Client: The target is a helix-turn-helix DNA binding domain protein: MAGLKWIRLETTLFENPKLLYLQEDKQYRTIVSYLQGMCYSGRHGLAGFVPKAALRVIGATQSDATRLVREGLWNPAPGGWQINGWDEYQLSNEEAVRRSEKAKKAAAARWAQRNGRQFDDLSI

The starting minibinder is: SSLSESNRQWLRRQVAIFADIMFSAGYSPEQIPDLAGQIFNGAVADADDPEQERQLAEIIAEVVRENEEARRQ

A model of the two together, with the target as the first chain:
């Protein structure tokens, strides 16, 4: 529901051996696909999930996805892929979003209870 | 409020690396700033601080232009 406006990255992102391997192998679009997948998942509140349909949106190919799985950056999941280590990178952002969603649920529950009570009172 | 000097320097270094990867992947300079903002804002800027977001966007645009110019040489 609530999406992340931005993602958080460790300062050592480009020192990650898996990303260094992709750079040495000149798989630049695969690296972009990894980063765009993170942004897509965060923006849509998917907690690290990347649906198959998102490949077209982020400009990734199936070959990019296969390569990311091979390198352990993505894990296969029903309907798409899960970004490996999402909680390790995005915990503080997701905590802020969870707090906001909890407040929205509390507000919605108060609104529903208030409206139900008001209508019931008027009927009686 | 303003981005700290250390955050500005860190951001410039990261955006330069990212822009080089994006250009090497065949992206145009117009495609880079929005994605870079999504990637790096959370590392250096407070959420919902428009001045810091503006400074971040300005730095990103500057570094992307510098990277593009350097690649033409």
């Amino acid at each position: 529901m609530a999406g992340l406006k931005w993602i958080r990255l460790e300062t050592t992102l480009f020192e990650n051996p898996k990303l260094l391997y992709l750079q040495e192998d000149k798989q630049y679009r695969t690296i972009v696909s990894y980063l765009q997948g993170m942004c897509y998942s965060g923006r849509h509140g998917l907690a690290g999930f990347v649906p198959k349909a998102a490949l077209r949106v982020i400009g990734a190919t199936q070959s990019d996805a296969t390569r990311l799985v091979r390198e352990g950056l993505w894990n296969p999941a029903p309907g798409g892929w899960q970004i490996n280590g999402w909680d390790e990178y995005q915990l503080s952002n997701e905590e802020a979003v969870r707090r906001s969603e909890k407040a929205k649920k509390a507000a919605a529950a108060r609104w529903a209870q208030r409206n139900g009570r008001q209508f019931d009172d008027l009927s009686i | 409020s303003s981005l700290s000097e250390s955050n500005r320097q860190w951001l410039r270094r990261q955006v330069a690396i990212f822009a080089d990867i994006m250009f090497s992947a065949g992206y145009s300079p117009e495609q880079i700033p929005d994605l870079a903002g999504q990637i790096f804002n959370g590392a250096v800027a407070d959420a919902d601080d428009p001045e810091q977001e503006r400074q971040l966007a300005e730095i990103i645009a500057e570094v992307v232009r510098e990277n593009e110019e350097a690649r033409r040489q």

Consultant: Every structure and outcome here comes from computational prediction, with nothing measured in a lab.

Client: What does Q14W do in the binder's first helix?

Consultant: It is predicted to impair binding. Gln14 only grazes target Phe14, and with tryptophan the binder cannot be placed reliably. The bulky ring may not fit there.

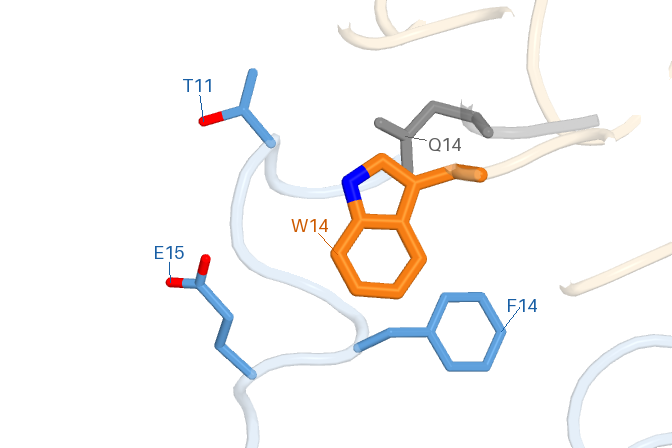
Q14W with the old side chain in gray, the new one in orange, and target Thr11, Phe14 and Glu15 in blue. Here and below, any dashes link polar atoms that lie close in one sampled model; a bond that most other predictions lack is treated as absent in the text.

Client: And I39Y, in the second helix?

Consultant: That change is predicted to destabilize the complex. Ile39 rests against target Leu9 and Leu35, while the variant has no dependable binding mode. A larger ring with a polar hydroxyl probably suits this greasy patch poorly.

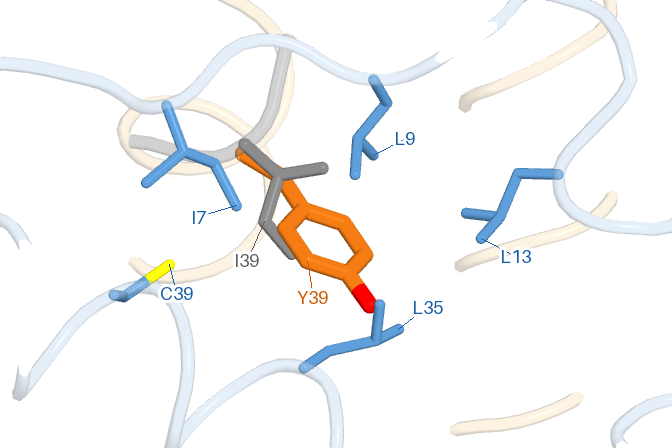
I39Y overlaid on the earlier pose, with target Ile7, Leu9, Leu35 and Cys39.

Client: What about Y27L, in the loop between those helices?

Consultant: It is predicted to be harmful, so the starting design remains the incumbent. Tyr27 hydrogen-bonds to target Arg29 and Gln36 and lies against Arg29 and Val32. Leucine has neither the ring nor the hydroxyl, and the variant's placement is uncertain.

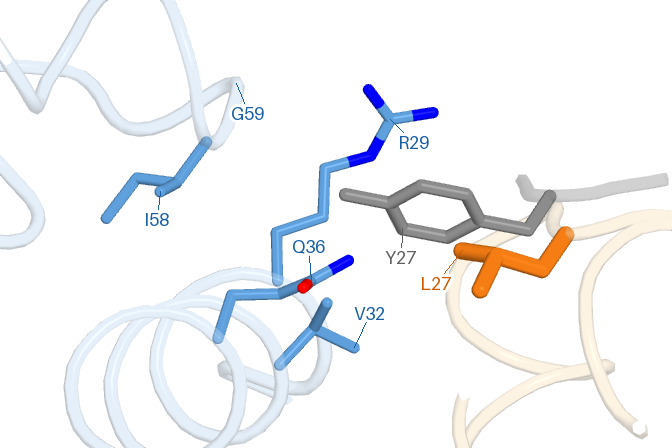
Y27L beside target Arg29, Val32 and Gln36.

Client: How does S24K fare, in the first helix?

Consultant: It is predicted to improve binding and becomes the incumbent. Both serine and lysine touch target Tyr28. Lysine's longer chain may cover the aromatic ring better, though it gains no new partner.

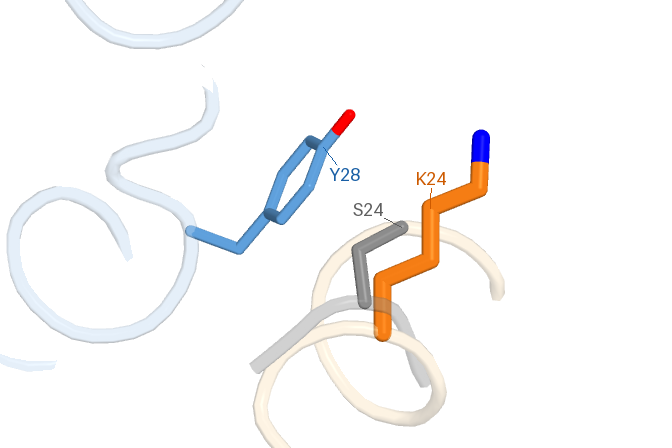
S24K beside target Tyr28.

Client: And A25I, next door?

Consultant: This variant is predicted to destabilize the complex severely. Ala25 sits against target Tyr28 and Arg29, and with isoleucine no convincing arrangement emerges. I infer that a methyl group fits there but a branched side chain crowds the target.

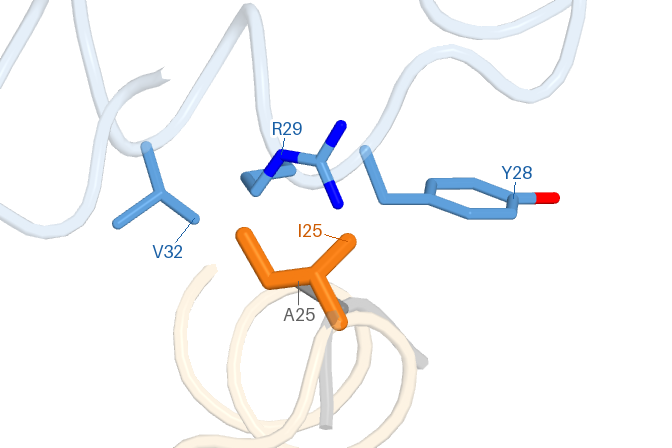
A25I overlaid on the earlier pose, with target Tyr28, Arg29 and Val32.

Client: What happens with K24V?

Consultant: It is predicted to be very harmful, so Lys24 stays. Lysine lies against target Tyr28, whereas the valine variant cannot be positioned with confidence. Valine is short and branches near the backbone, which could cost both reach and helix stability.

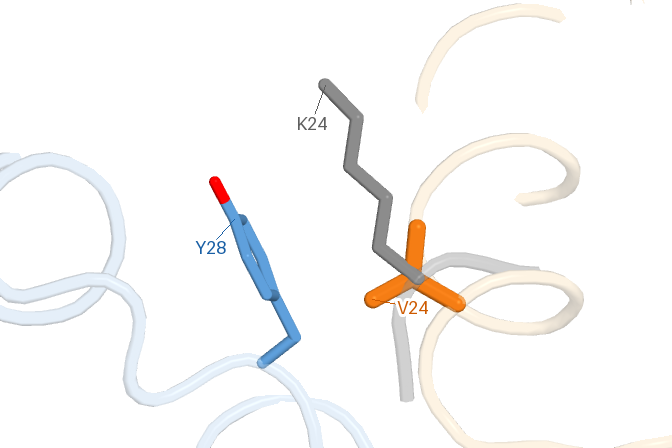
K24V overlaid on the earlier pose, with target Tyr28.

Client: What about I17K, also in the first helix?

Consultant: Predicted binding is about the same, and the incumbent keeps Ile17. Lysine touches target Phe14 as isoleucine does, presumably through its hydrocarbon stem. The binder shifts, bringing its Gln14, Ile21 and Ala45 against target Phe14, Gln23 and Trp6, respectively, without a net benefit.

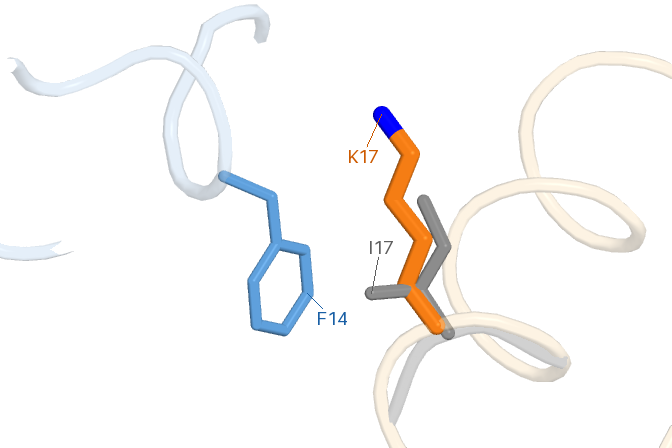
I17K beside target Phe14.

Client: And Y27V, back in the loop?

Consultant: Valine there is predicted to impair binding. In the incumbent, Tyr27 only leans on target Val32, and the variant gives no trustworthy pose. Since leucine also does worse, the ring's size or shape may matter even without the hydrogen bonds.

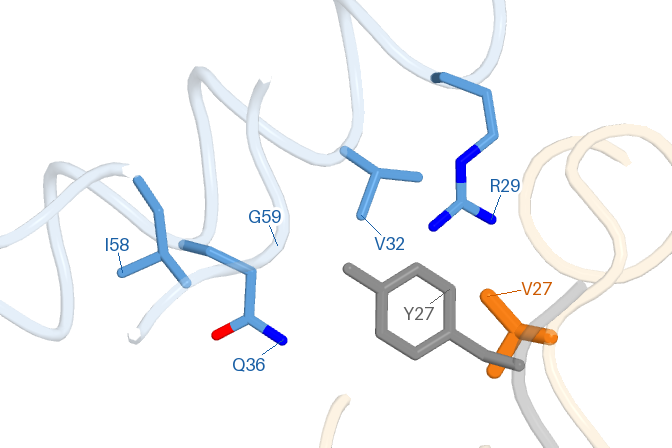
Y27V with target Arg29, Val32 and Gln36.

Client: What does I39L do?

Consultant: It is predicted to stabilize the complex greatly, and joins S24K in the incumbent. Ile39 at this stage touches target Leu35, while leucine reaches both Leu35 and Cys39. Moving the branch one carbon outward seems to fit the patch better at the same size, and leucine generally favors helices.

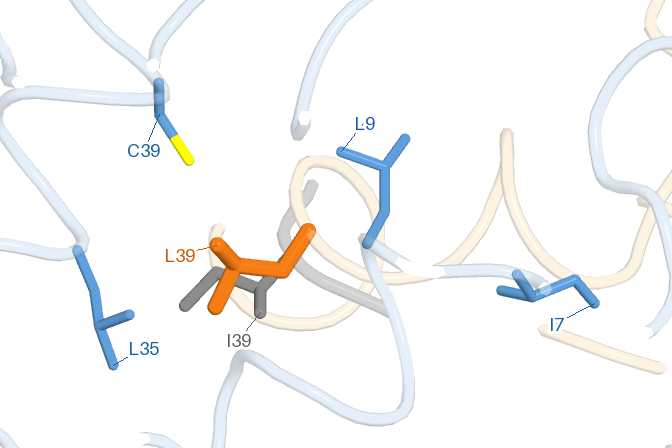
I39L among target Ile7, Leu9, Leu35 and Cys39.

Client: How about F18L, in the first helix?

Consultant: This change is predicted to be helpful and is carried forward. Phe18 presses against target Phe14 and Leu35, which leucine merely brushes, and binder Leu35 loses its contact with target Cys39. These sparser contacts do not explain the gain.

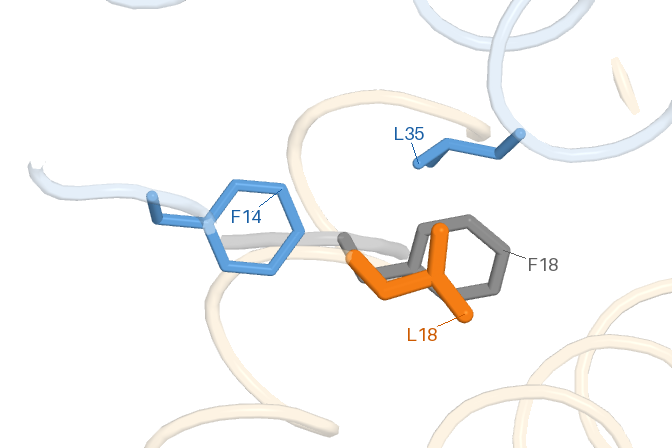
F18L with target Phe14 and Leu35.

Client: And A43N, in the second helix?

Consultant: It is predicted to be harmless but no better, so Ala43 stays. Alanine scarcely reaches target Leu9, whereas asparagine rests on it and hydrogen-bonds to its backbone. Binder Tyr27 also gains a hydrogen bond to target Arg29. The cost of taking polar groups out of water may cancel those gains.

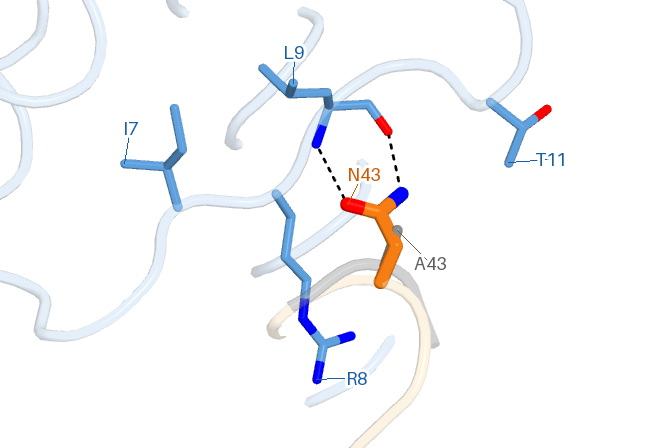
A43N near target Ile7, Arg8, Leu9 and Thr11.

Client: What about A45G, in the following loop?

Consultant: The complex is predicted to be about as stable, and the incumbent stands. Ala45 skims target Trp6 and Arg8, while glycine makes no lasting contact. Binder Gln38 loses its backbone hydrogen bond with target Ile7, and binder Leu56 leaves target Trp6, at no evident cost.

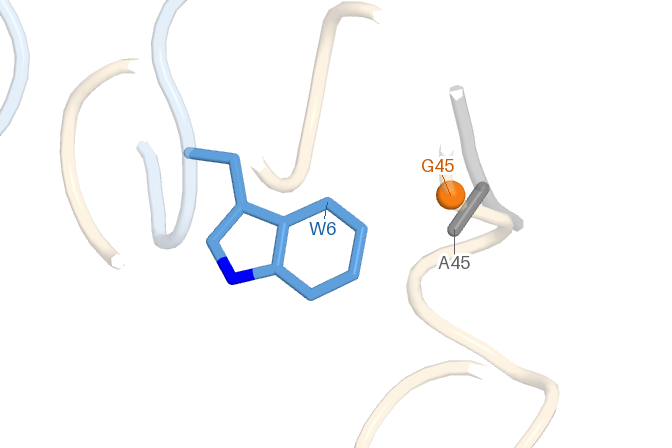
A45G beside target Trp6.

Client: How does K24Q compare?

Consultant: It is predicted to be neutral, so lysine is retained. Glutamine keeps the contact with target Tyr28 and adds a hydrogen bond to it. That suggests a long, flexible side chain matters more here than a positive charge.

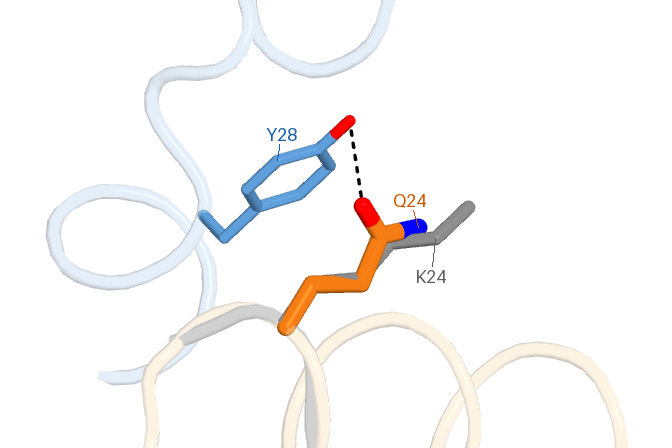
K24Q beside target Tyr28.

Client: And K24V on the present incumbent?

Consultant: It is again predicted to impair binding, though less drastically. Valine touches target Tyr28 as lysine does, but binder Ile21 loses target Gln23 and binder Ala25 loses target Arg29. Binder Ala45 settles against target Trp6, apparently without compensating. Valine may disturb how this stretch of helix sits.

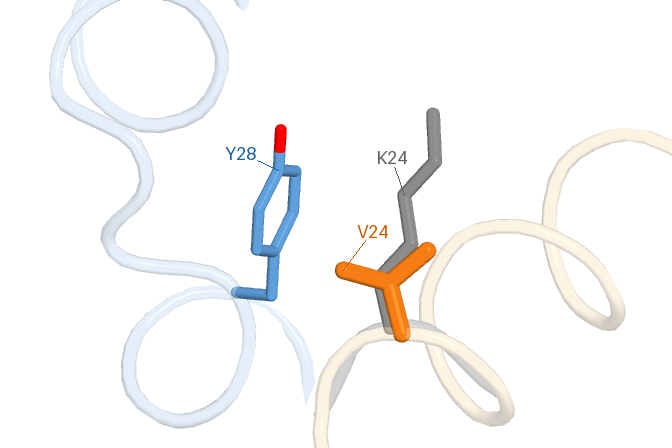
K24V with target Tyr28.

Client: What does L35F do in the binder's second helix?

Consultant: It is predicted to leave binding essentially unchanged and is not adopted. Leucine touches target Gln36, and phenylalanine extends to target Leu35 and Cys39 too. However, binder Gln38 loses its backbone bond with target Ile7 and its contact with Cys39, and binder Ala47 parts from target Trp6. The gains and losses plausibly balance.

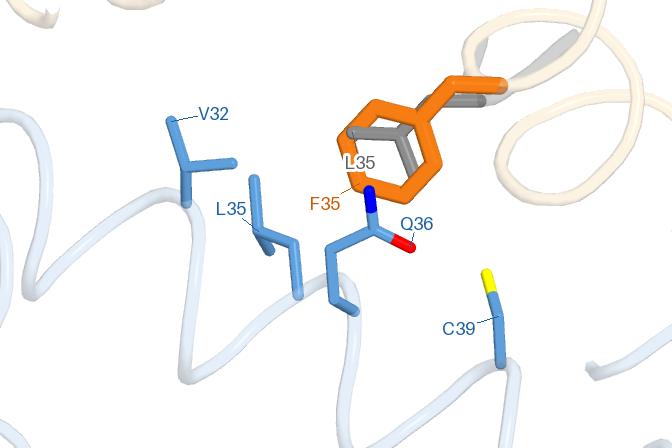
Binder L35F with target Val32, Leu35, Gln36 and Cys39.

Client: And L39Y?

Consultant: Tyrosine is predicted to destabilize the complex sharply. It keeps leucine's contacts with target Leu9, Leu35 and Cys39 and adds Ile7, but the binder moves. Its Phe40 and Ala47 lose target Phe14 and Trp6, respectively, and its Glu53 loses a salt bridge to target Lys5. The ring seems to fit only by displacing other parts of the interface.

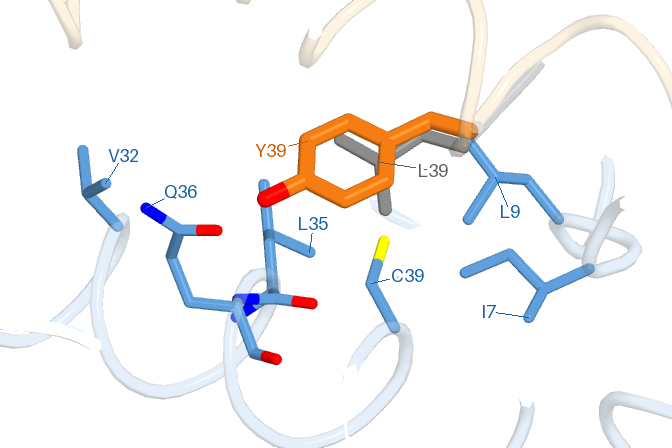
L39Y among target Ile7, Leu9, Leu35 and Cys39.

Client: Which design is best overall?

Consultant: F18L/S24K/I39L, which is predicted to improve binding greatly over the start and has a confidently modelled interface: SSLSESNRQWLRRQVAILADIMFKAGYSPEQIPDLAGQLFNGAVADADDPEQERQLAEIIAEVVRENEEARRQ

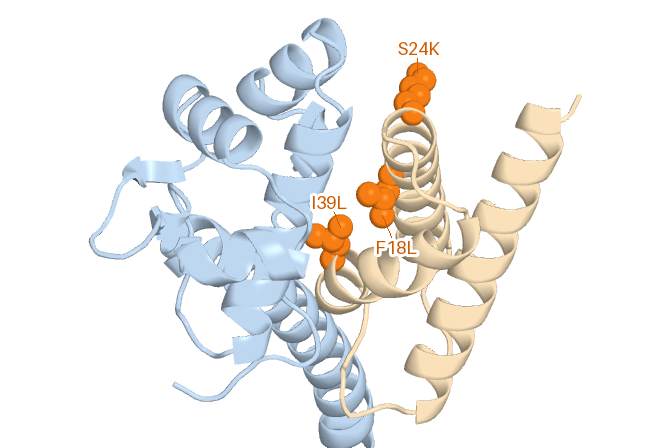
The whole complex, with the target in pale blue, the binder in pale orange and the F18L/S24K/I39L side chains as orange spheres.

Client: So what does this target want from a binder?

Consultant: The predictions favor a closely fitted hydrophobic center. Binder position 39 does best with leucine against target Leu9, Leu35 and Cys39, and position 18 prefers leucine to phenylalanine. Around target Tyr28, Arg29 and Val32, they favor lysine or glutamine at binder position 24, a small alanine at 25 and tyrosine at 27.

In the modelled complex, binder Ile17, Ile21 and Phe40 also cover target Phe14, and binder Asn41, Ala47 and Leu56 meet target Trp6. Binder Gln38 hydrogen-bonds to target Ile7 and Arg43, and binder Glu53 pairs with target Lys5. Of these positions, only 17 is varied, and it tolerates lysine.

The predictions argue against tryptophan at binder position 14, valine at 24, isoleucine at 25, smaller aliphatic residues at 27 and tyrosine at 39. Extra contacts at 35 or 43 bring no predicted gain, so fit appears to count for more than added contact.